Minibinder design against a DUF3577 domain-containing protein

Target, a DUF3577 domain-containing protein from Burkholderiales: MNQAQQSQAQAFDLIIEGVGYLNRVRTVTPKKGPAYMACTINALMGRADAVEHVSIDCIVVGTIAKQAVRQLTEDVEAKRKVFIGFRAGDPKPDFYEFPDRETGEPKKGSGLKARLLQLTLAKVNGIKVDIPLVPRNSQPESAAGHAGHNDDGGVGSACGDESSRQREPAHA

Starting design, a 72-residue minibinder: GQYEYYYDPDYQRLKGEVPSLFGQMFATEAAIARRGSGALRRRLARLQAEYDRKFDELFDRFLDPWFAAELQ

Modelled complex:
């Protein structure tokens, strides 16, 4: 596996979008390589009366997406329900087999690994919160920031959807 | 190596169990919203603890090394 492709600008985007729950946010400082942010999105699909979910294990890419996820991290750690809209790139399937909980017989499942490009909305315990947003007609941050110091430009969501927020980013 | 962890039986098991636990938590929360009970809340707490523990193992043993390698 050569690493040469990681140094080139990405020419083609495969993007999925949806809604789901943000879980397991982590900022990791590996022994080698740059620090990175990861999370899991438990994405929802199907009918309202037969909701299904798929697990997407993500690395967070881009300054705006990292800011948004960081703002929500305290809520995730507090076990609040953090519901998000998202766009993710380069989804890769992950197949696995595990014992059926009732029968013990092997069953197969699947999930995704992806690069989280942006959050499009957030609700905490059903209440909308302001997060940094990428304008809808802008390119997602799909390629440029994966190796850089995509830290915290820190601009709050000035566009604010309607209602004023009851909550501030955590400060203590 | 990247392909060795993919075939690891613990990886396979955890990759299945963690999303299954989330699904059970999701269903339990929906049931609490319709008709909350102490039993359902205790079940949710047990599921949450198991989910957290198994996710931590999945992440620390498998996902972190994989993400770190892919970032290089």
């Amino acid at each position: 596996m050569n690493q040469a492709q990681q140094s080139q600008a990405q020419a083609f985007d495969l993007i999925i979008e949806g809604v789901g729950y943000l879980n397991r946010v982590r900022t990791v400082t590996p022994k080698k390589g740059p620090a990175y942010m990861a999370c899991t999105i438990n994405a929802l699909m199907g009918r309202a009366d037969a909701v299904e979910h798929v697990s997407i294990d993500c690395i967070v890419v881009g300054t705006i997406a990292k800011q948004a996820v960081r703002q929500l991290t305290e809520d995730v750690e507090a076990k609040r329900k953090v519901f998000i809209g998202f766009r993710a790139g380069d989804p890769k399937p992950d197949f696995y087999e595990f014992p059926d909980r009732e029968t013990g017989e092997p069953k197969k499942g699947s999930g995704l690994k992806a690069r989280l490009l942006q959050l499009t909305l957030a609700k905490v315990n059903g209440i909308k919160v302001d997060i940094p947003l990428v304008p809808r007609n802008s390119q997602p941050e799909s390629a440029a920031g994966h190796a850089g110091h995509n830290d915290d430009g820190g601009v709050g969501s000035a566009c604010g959807d309607e209602s004023s927020r009851q909550r501030e980013p955590a400060h203590a | 190596g990247q392909y060795e962890y993919y075939y690891d039986p613990d990886y396979q098991r955890l990759k299945g169990e963690v999303p299954s636990l989330f699904g059970q938590m999701f269903a339990t929360e929906a049931a609490i919203a319709r008709r909350g009970s102490g039993a359902l809340r205790r079940r949710l707490a047990r599921l949450q603890a198991e989910y957290d523990r198994k996710f931590d193992e999945l992440f620390d043993r498998f996902l972190d090394p994989w993400f770190a390698a892919e970032l290089q």

The site lies mostly on the target's β-strands. Binder helix 3 runs past basic target residues Arg24, Arg26 and Lys79 and a hydrophobic patch around Tyr36, Ala38 and Ile59. Helix 2 meets target His53, Asp57, Asp94 and Tyr96, and helix 1 reaches target Lys113. All structures and binding effects described here are computed, not measured.

Trial 1. The variant with aspartate 52 to isoleucine and phenylalanine 55 to valine is dropped: it is predicted to bind far worse than the start. In helix 3, Asp52 forms salt bridges with target Arg24 and Lys79, and Phe55 lies against target Arg24 and Thr40. The variant cannot be placed reliably, perhaps because branched aliphatic side chains offer this basic patch neither a countercharge nor an aromatic face.

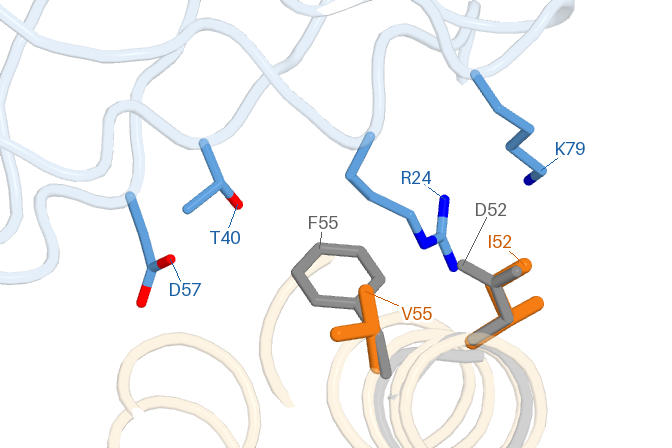
Aspartate 52 to isoleucine and phenylalanine 55 to valine, with old side chains gray, new ones orange, and target Arg24, Thr40 and Lys79 blue. Only one of the repeated predictions is pictured each time, with dashes for its possible hydrogen bonds; the discussion ignores those that don't recur across predictions.

Trial 2. Swapped into the starting design, proline 19 to glutamine and aspartate 64 to histidine greatly boost predicted binding. Position 19 trades contact with target Ser55 for Tyr96, and removing proline may steady helix 2. In helix 3, His64 keeps a hydrogen bond to target Tyr36 and adds packing, though the backbone bond goes. Binder Tyr6 and Lys15 gain contacts while Gln12, Phe22 and Glu29 lose some. Either substitution could be responsible, and this variant becomes the working design.

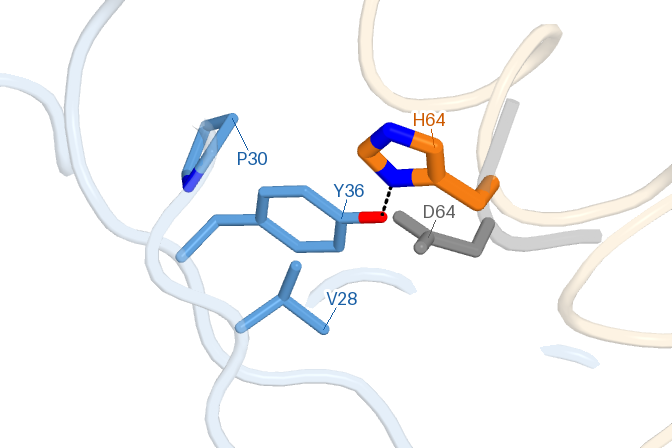
Aspartate 64 to histidine, beside target Val28, Pro30 and Tyr36.

Trial 3. Phenylalanine 55 to leucine with leucine 71 to alanine is expected to leave the binder much less able to bind. Leu55 keeps the contacts of Phe55, but binder Asp52 loses its salt bridge to target Arg24. At the end of helix 3, Ala71 reaches target Tyr36 but no longer Pro34 or Ile59. Both losses may matter, and neither substitution is kept.

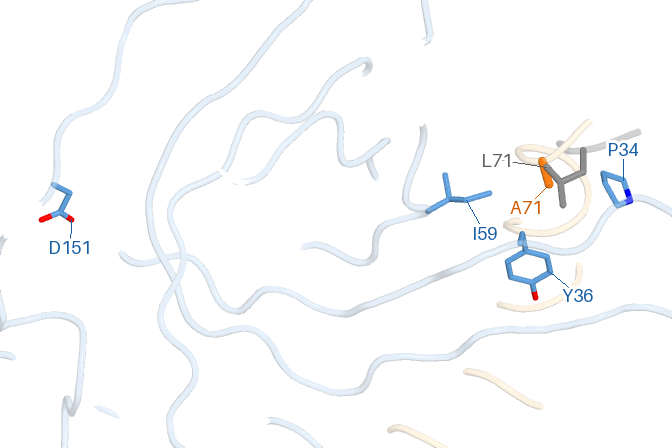
Leucine 71 to alanine, with target Pro34, Tyr36 and Ile59.

Trial 4. Carrying tyrosine 6 to asparagine and glutamine 12 to methionine, the binder is predicted to bind better than the working design. In helix 1, position 6 exchanges packing against target Phe95 for hydrogen bonds to target Lys113 and the Pro93 backbone. In helix 2, Met12 keeps the backbone bond to target Glu97 and extends packing from Tyr96 to Phe95 and Glu97. A flexible nonpolar chain plausibly suits this aromatic stretch. Both are kept.

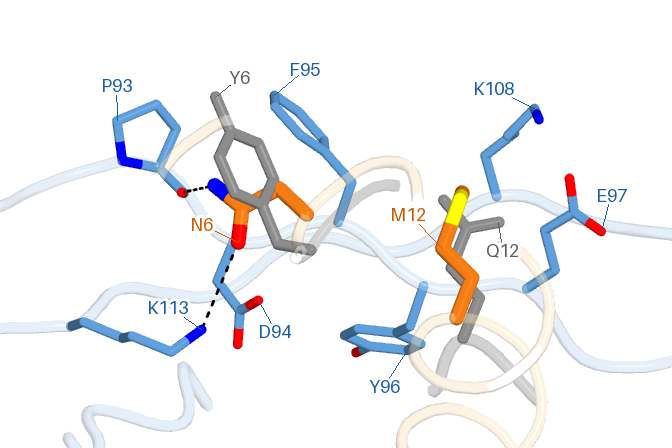
Tyrosine 6 to asparagine and glutamine 12 to methionine, with target Pro93 through Glu97 and Lys113.

Trial 5. In this binder, glutamate 17 to leucine with phenylalanine 67 to tyrosine leaves predicted binding about the same. Glu17, in helix 2, only grazes target Glu97, and leucine finds no lasting partner. Tyr67, in helix 3, still covers the hydrophobic patch and hydrogen-bonds to the target Cys58 backbone, but positions 63 and 67 lose contact with target Asp57. These changes may cancel, and the working design stands.

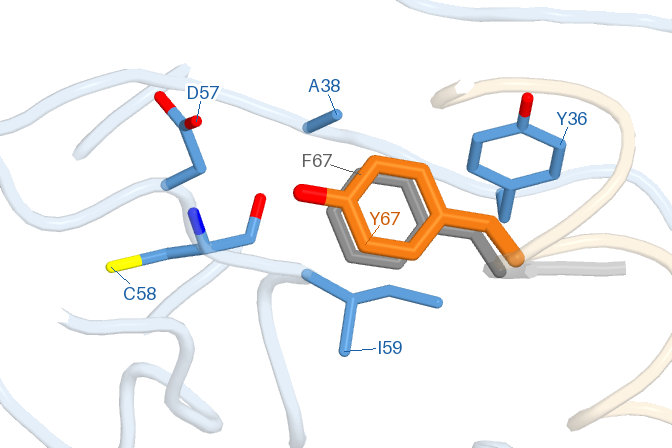
Phenylalanine 67 to tyrosine, among target Tyr36, Ala38, Asp57, Cys58 and Ile59.

Trial 6. The variant with methionine 12 to glutamine and glutamine 19 to phenylalanine is dropped, with far worse predicted binding. Gln12 gives up packing against target Phe95 and Glu97. Phe19 adds target His53 and Ser55 to its Tyr96 contact, so the wider contact is either unhelpful or outweighed.

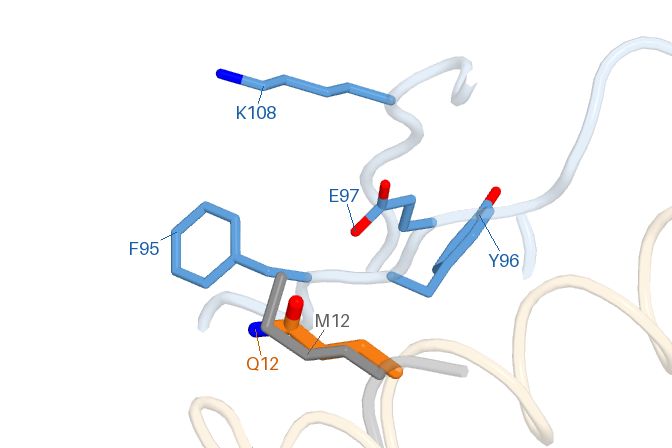
Methionine 12 to glutamine, beside target Phe95, Tyr96 and Glu97.

Trial 7. Swapped into the working design, phenylalanine 59 to leucine and phenylalanine 67 to lysine severely impair predicted binding and are discarded. Phe59, in helix 3, rests on target Arg26, Val28, Tyr36 and Ala38, and Phe67 covers the adjoining surface. No dependable bound structure emerges. Shrinking one side chain and putting a charge on a hydrophobic patch could each be costly.

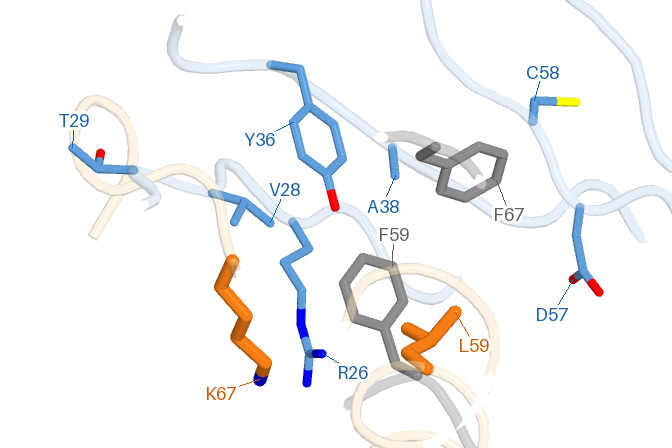
Phenylalanine 59 to leucine and phenylalanine 67 to lysine, laid onto the earlier pose, near target Arg26, Val28, Tyr36 and Ala38.

Trial 8. Phenylalanine 59 to methionine with leucine 71 to histidine is expected to leave the binder far less able to bind, and is not kept. Both original residues touch target Tyr36, with Leu71 also against target Pro34 and Ile59. The variant's placement is uncertain, but this surface may prefer a flat ring at 59 and a nonpolar side chain at 71.

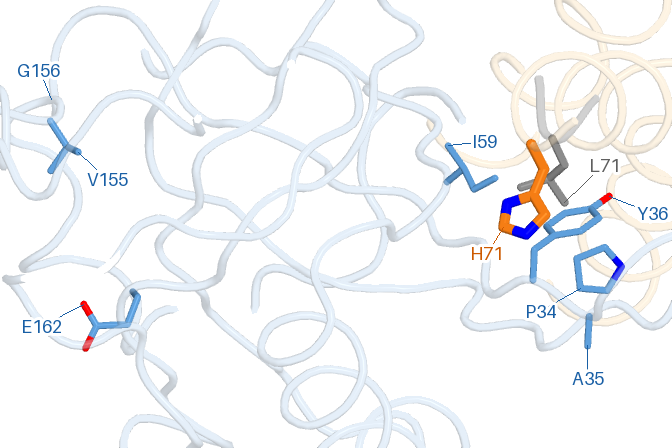
Leucine 71 to histidine, near target Pro34, Tyr36 and Ile59.

Trial 9. Carrying methionine 12 to isoleucine and leucine 63 to arginine, the binder is modelled to bind far worse than the working design, which stays. Ile12 loses target Phe95. In helix 3, Leu63 sits against target Asp57, yet arginine forms no salt bridge there and merely brushes target Val28 and Tyr36. The binder shifts, and its Phe67 also leaves target Asp57.

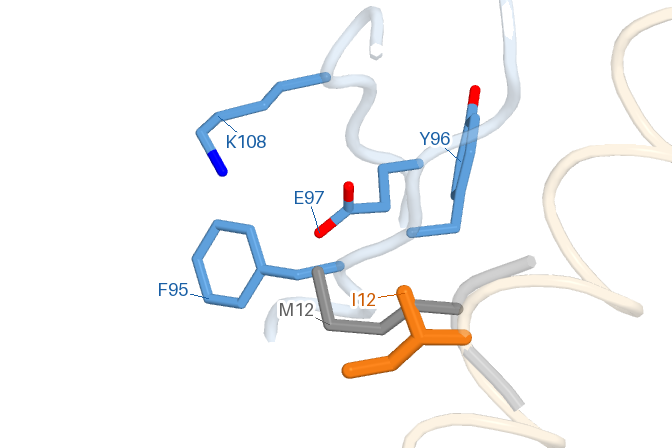
Methionine 12 to isoleucine, with target Phe95, Tyr96 and Glu97.

Trial 10. In this binder, methionine 12 to glutamine with histidine 64 to alanine reduces predicted binding. Packing at position 12 again narrows to target Tyr96. Ala64 holds target Tyr36 only through a backbone hydrogen bond, and binder Phe59 loses that ring too. Thinner coverage of the target's aromatics is a likely cause, and neither substitution stays.

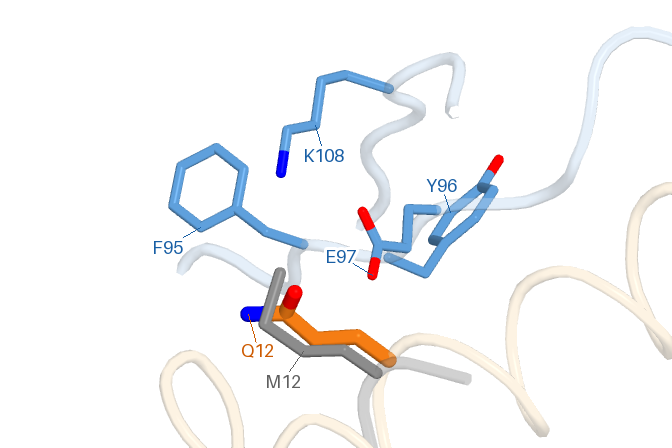
Methionine 12 to glutamine, near target Phe95, Tyr96, Glu97 and Lys108.

Trial 11. The variant with phenylalanine 22 to serine and phenylalanine 67 to methionine is dropped: its computed binding is far worse. Phe22, in helix 2, lies on target Asn42 and His53, whereas serine makes no sustained contact. Met67 keeps target Tyr36, Ala38 and Ile59 but loses Asp57 and Cys58. Both positions may need the breadth of a ring.

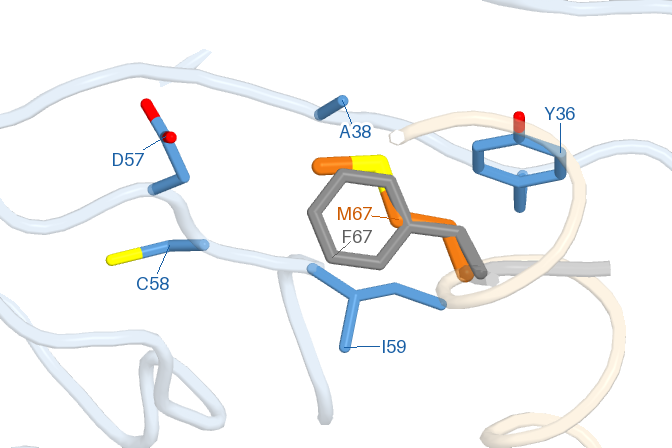
Phenylalanine 67 to methionine, among target Tyr36, Ala38, Asp57, Cys58 and Ile59.

Trial 12. Swapped into the working design, phenylalanine 26 to leucine and tryptophan 66 to tyrosine boost predicted binding, and both carry forward. Position 26, in helix 2, touches target His53 before and after, and position 66, in helix 3, stays against target Lys113. The contacts do not explain the gain.

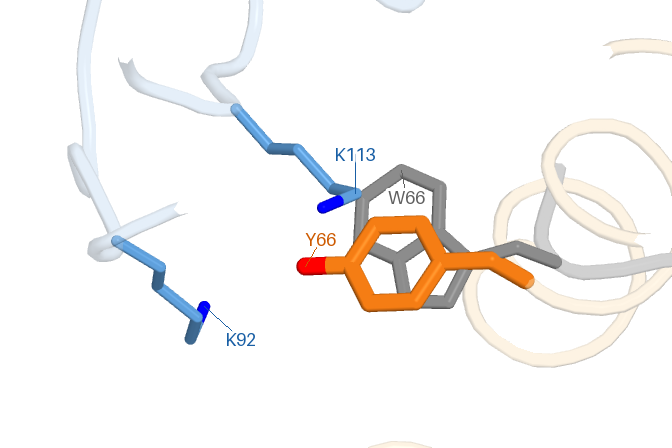
Tryptophan 66 to tyrosine, beside target Lys92 and Lys113.

Trial 13. Phenylalanine 55 to asparagine with leucine 63 to asparagine is expected to leave the binder much less able to bind, and is set aside. Asn55 stays on target Arg24 and hydrogen-bonds to target Asn23, but Asn63 leaves target Asp57. The binder moves, its Arg13 and Gln19 gaining contacts while its Asn6 loses its hydrogen bonds. Nonpolar bulk on helix 3 may help hold the alignment.

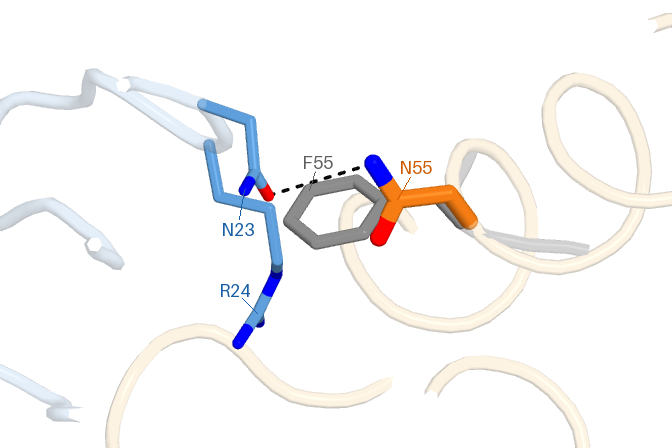
Phenylalanine 55 to asparagine, with the old binder laid onto the new pose, beside target Asn23 and Arg24.

Trial 14. Carrying phenylalanine 55 to threonine and tyrosine 66 to histidine, the binder is predicted to bind far worse than the working design, so neither is kept. His66 still touches target Lys113. Thr55 gains hydrogen bonds to target Arg24 and Arg26, as does binder Gln19 to target His53, but binder Asp60 loses its salt bridge to target Arg26. New hydrogen bonds may be poor compensation for a ring and a charge pair.

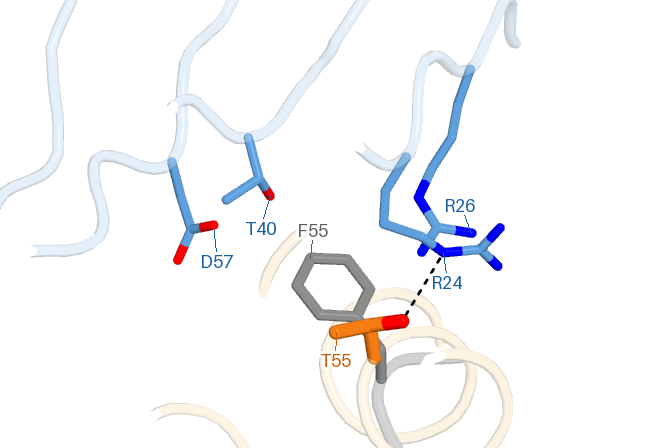
Phenylalanine 55 to threonine, with target Arg24, Arg26 and Thr40.

Trial 15. In this binder, phenylalanine 22 to alanine with glutamate 70 to aspartate sharply reduces predicted binding and is discarded. The variant has no reliable placement. Glu70, in helix 3, only skims target Lys92 and Arg115, so removing the Phe22 ring from target Asn42 and His53 seems the likelier cause, though it is not tested alone.

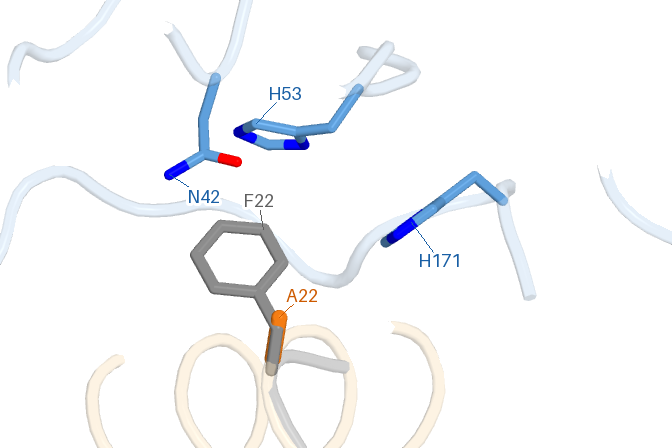
Phenylalanine 22 to alanine, laid onto the earlier pose, near target Asn42 and His53.

Trial 16. The variant with methionine 12 to histidine and leucine 63 to histidine is dropped, as it is predicted to bind far worse. How it sits on the target is unclear. Rigid, polar rings may fit badly where Met12 spans target Phe95 to Glu97 and Leu63 meets target Asp57.

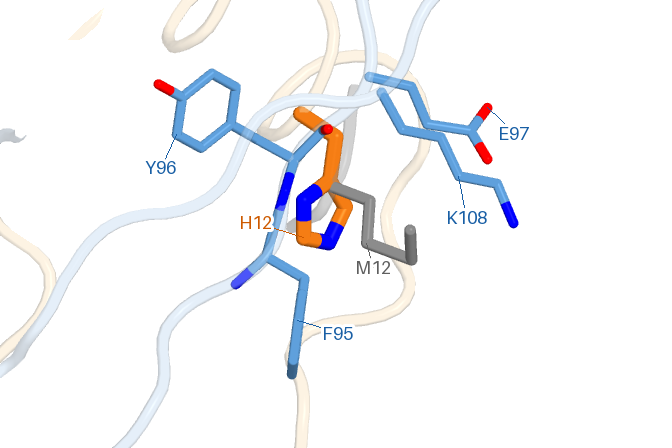
Methionine 12 to histidine, beside target Phe95, Tyr96 and Glu97.

Trial 17. Swapped into the working design, methionine 12 to isoleucine and glycine 16 to tryptophan strongly impair predicted binding and are not kept. Ile12 again misses target Phe95. Gly16, in helix 2, makes only glancing contact with target Tyr96 to Phe98. Tryptophan reaches target Phe98 and Lys107, but binder Tyr11 loses its hydrogen bond to target Lys113.

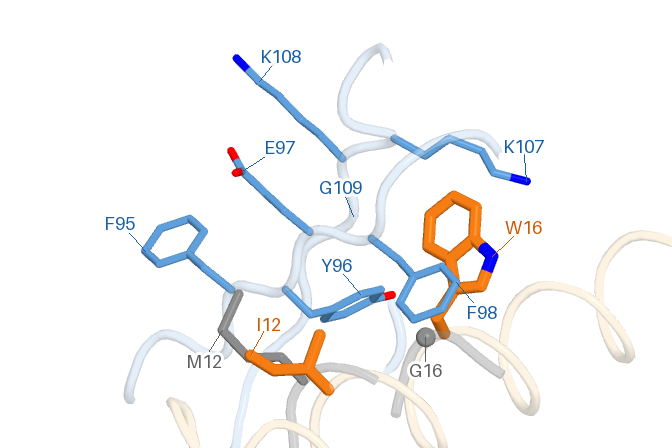
Methionine 12 to isoleucine and glycine 16 to tryptophan, with target Phe95 through Phe98 and Lys107.

Trial 18. Glycine 16 to valine with glutamine 19 to methionine is expected to leave the binder far less able to bind, and is dropped. Val16 presses on target Tyr96 and Phe98, and Met19 adds target Ser55. However, binder Tyr11 loses its packing on target Asp94 and its bond to Lys113, and binder Met12 leaves target Phe95. Here and in trial 17, bulk at 16 may disturb the seating of helix 2.

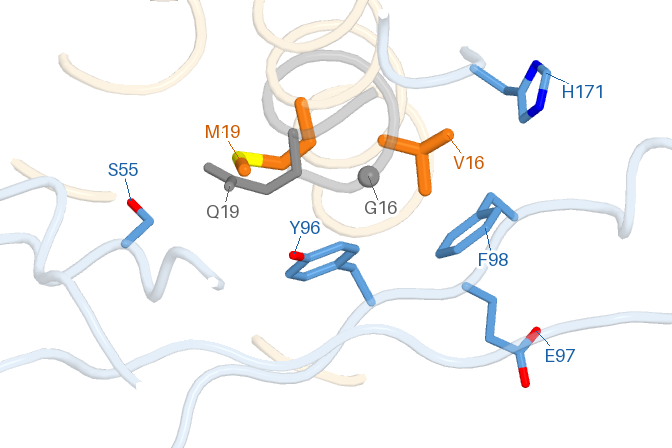
Glycine 16 to valine and glutamine 19 to methionine, with target Ser55, Tyr96 and Phe98.

The best design combines the substitutions of trials 2, 4 and 12. Its interface is modelled with confidence, and it is predicted to bind far better than the start.

Final design: GQYEYNYDPDYMRLKGEVQSLFGQMLATEAAIARRGSGALRRRLARLQAEYDRKFDELFDRFLHPYFAAELQ

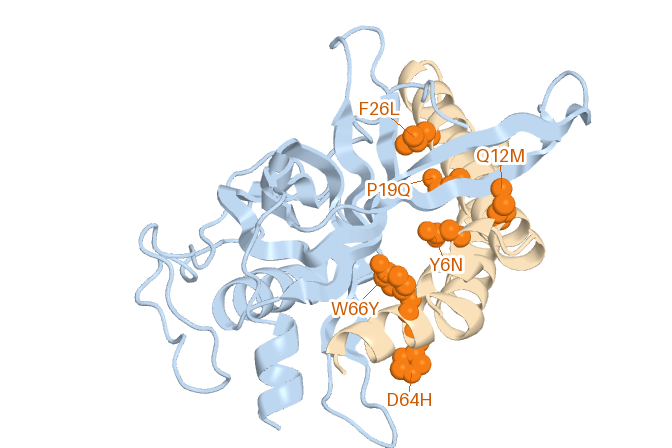
The final complex, with the target pale blue, the binder pale orange, and side chains that differ from the start as orange spheres.

Because substitutions come in pairs, preferences at single positions are inferred. On binder helix 3, the predictions favor acids at 52, 56 and 60 facing target Arg24, Arg26 and Lys79, with phenylalanine at 55 against target Arg24. They favor aromatic rings at 59 and 67 and leucine at 71 over the hydrophobic patch, histidine at 64 on target Tyr36, leucine at 63 beside target Asp57, and tyrosine at 66 on target Lys113.

On helices 1 and 2, they favor asparagine at 6 and tyrosine at 11 for hydrogen bonds to target Lys113, methionine at 12 along target Phe95 to Glu97, glycine at 16, glutamine at 19, and phenylalanine at 22 with leucine at 26 over target His53. Binder Lys15, never varied, pairs with target Asp57 and Asp94.

The predictions argue against removing the rings at binder positions 22, 55, 59 and 67, placing polar side chains at 63, replacing Met12 or Leu71, and adding bulk at 16, even when the replacement makes new contacts.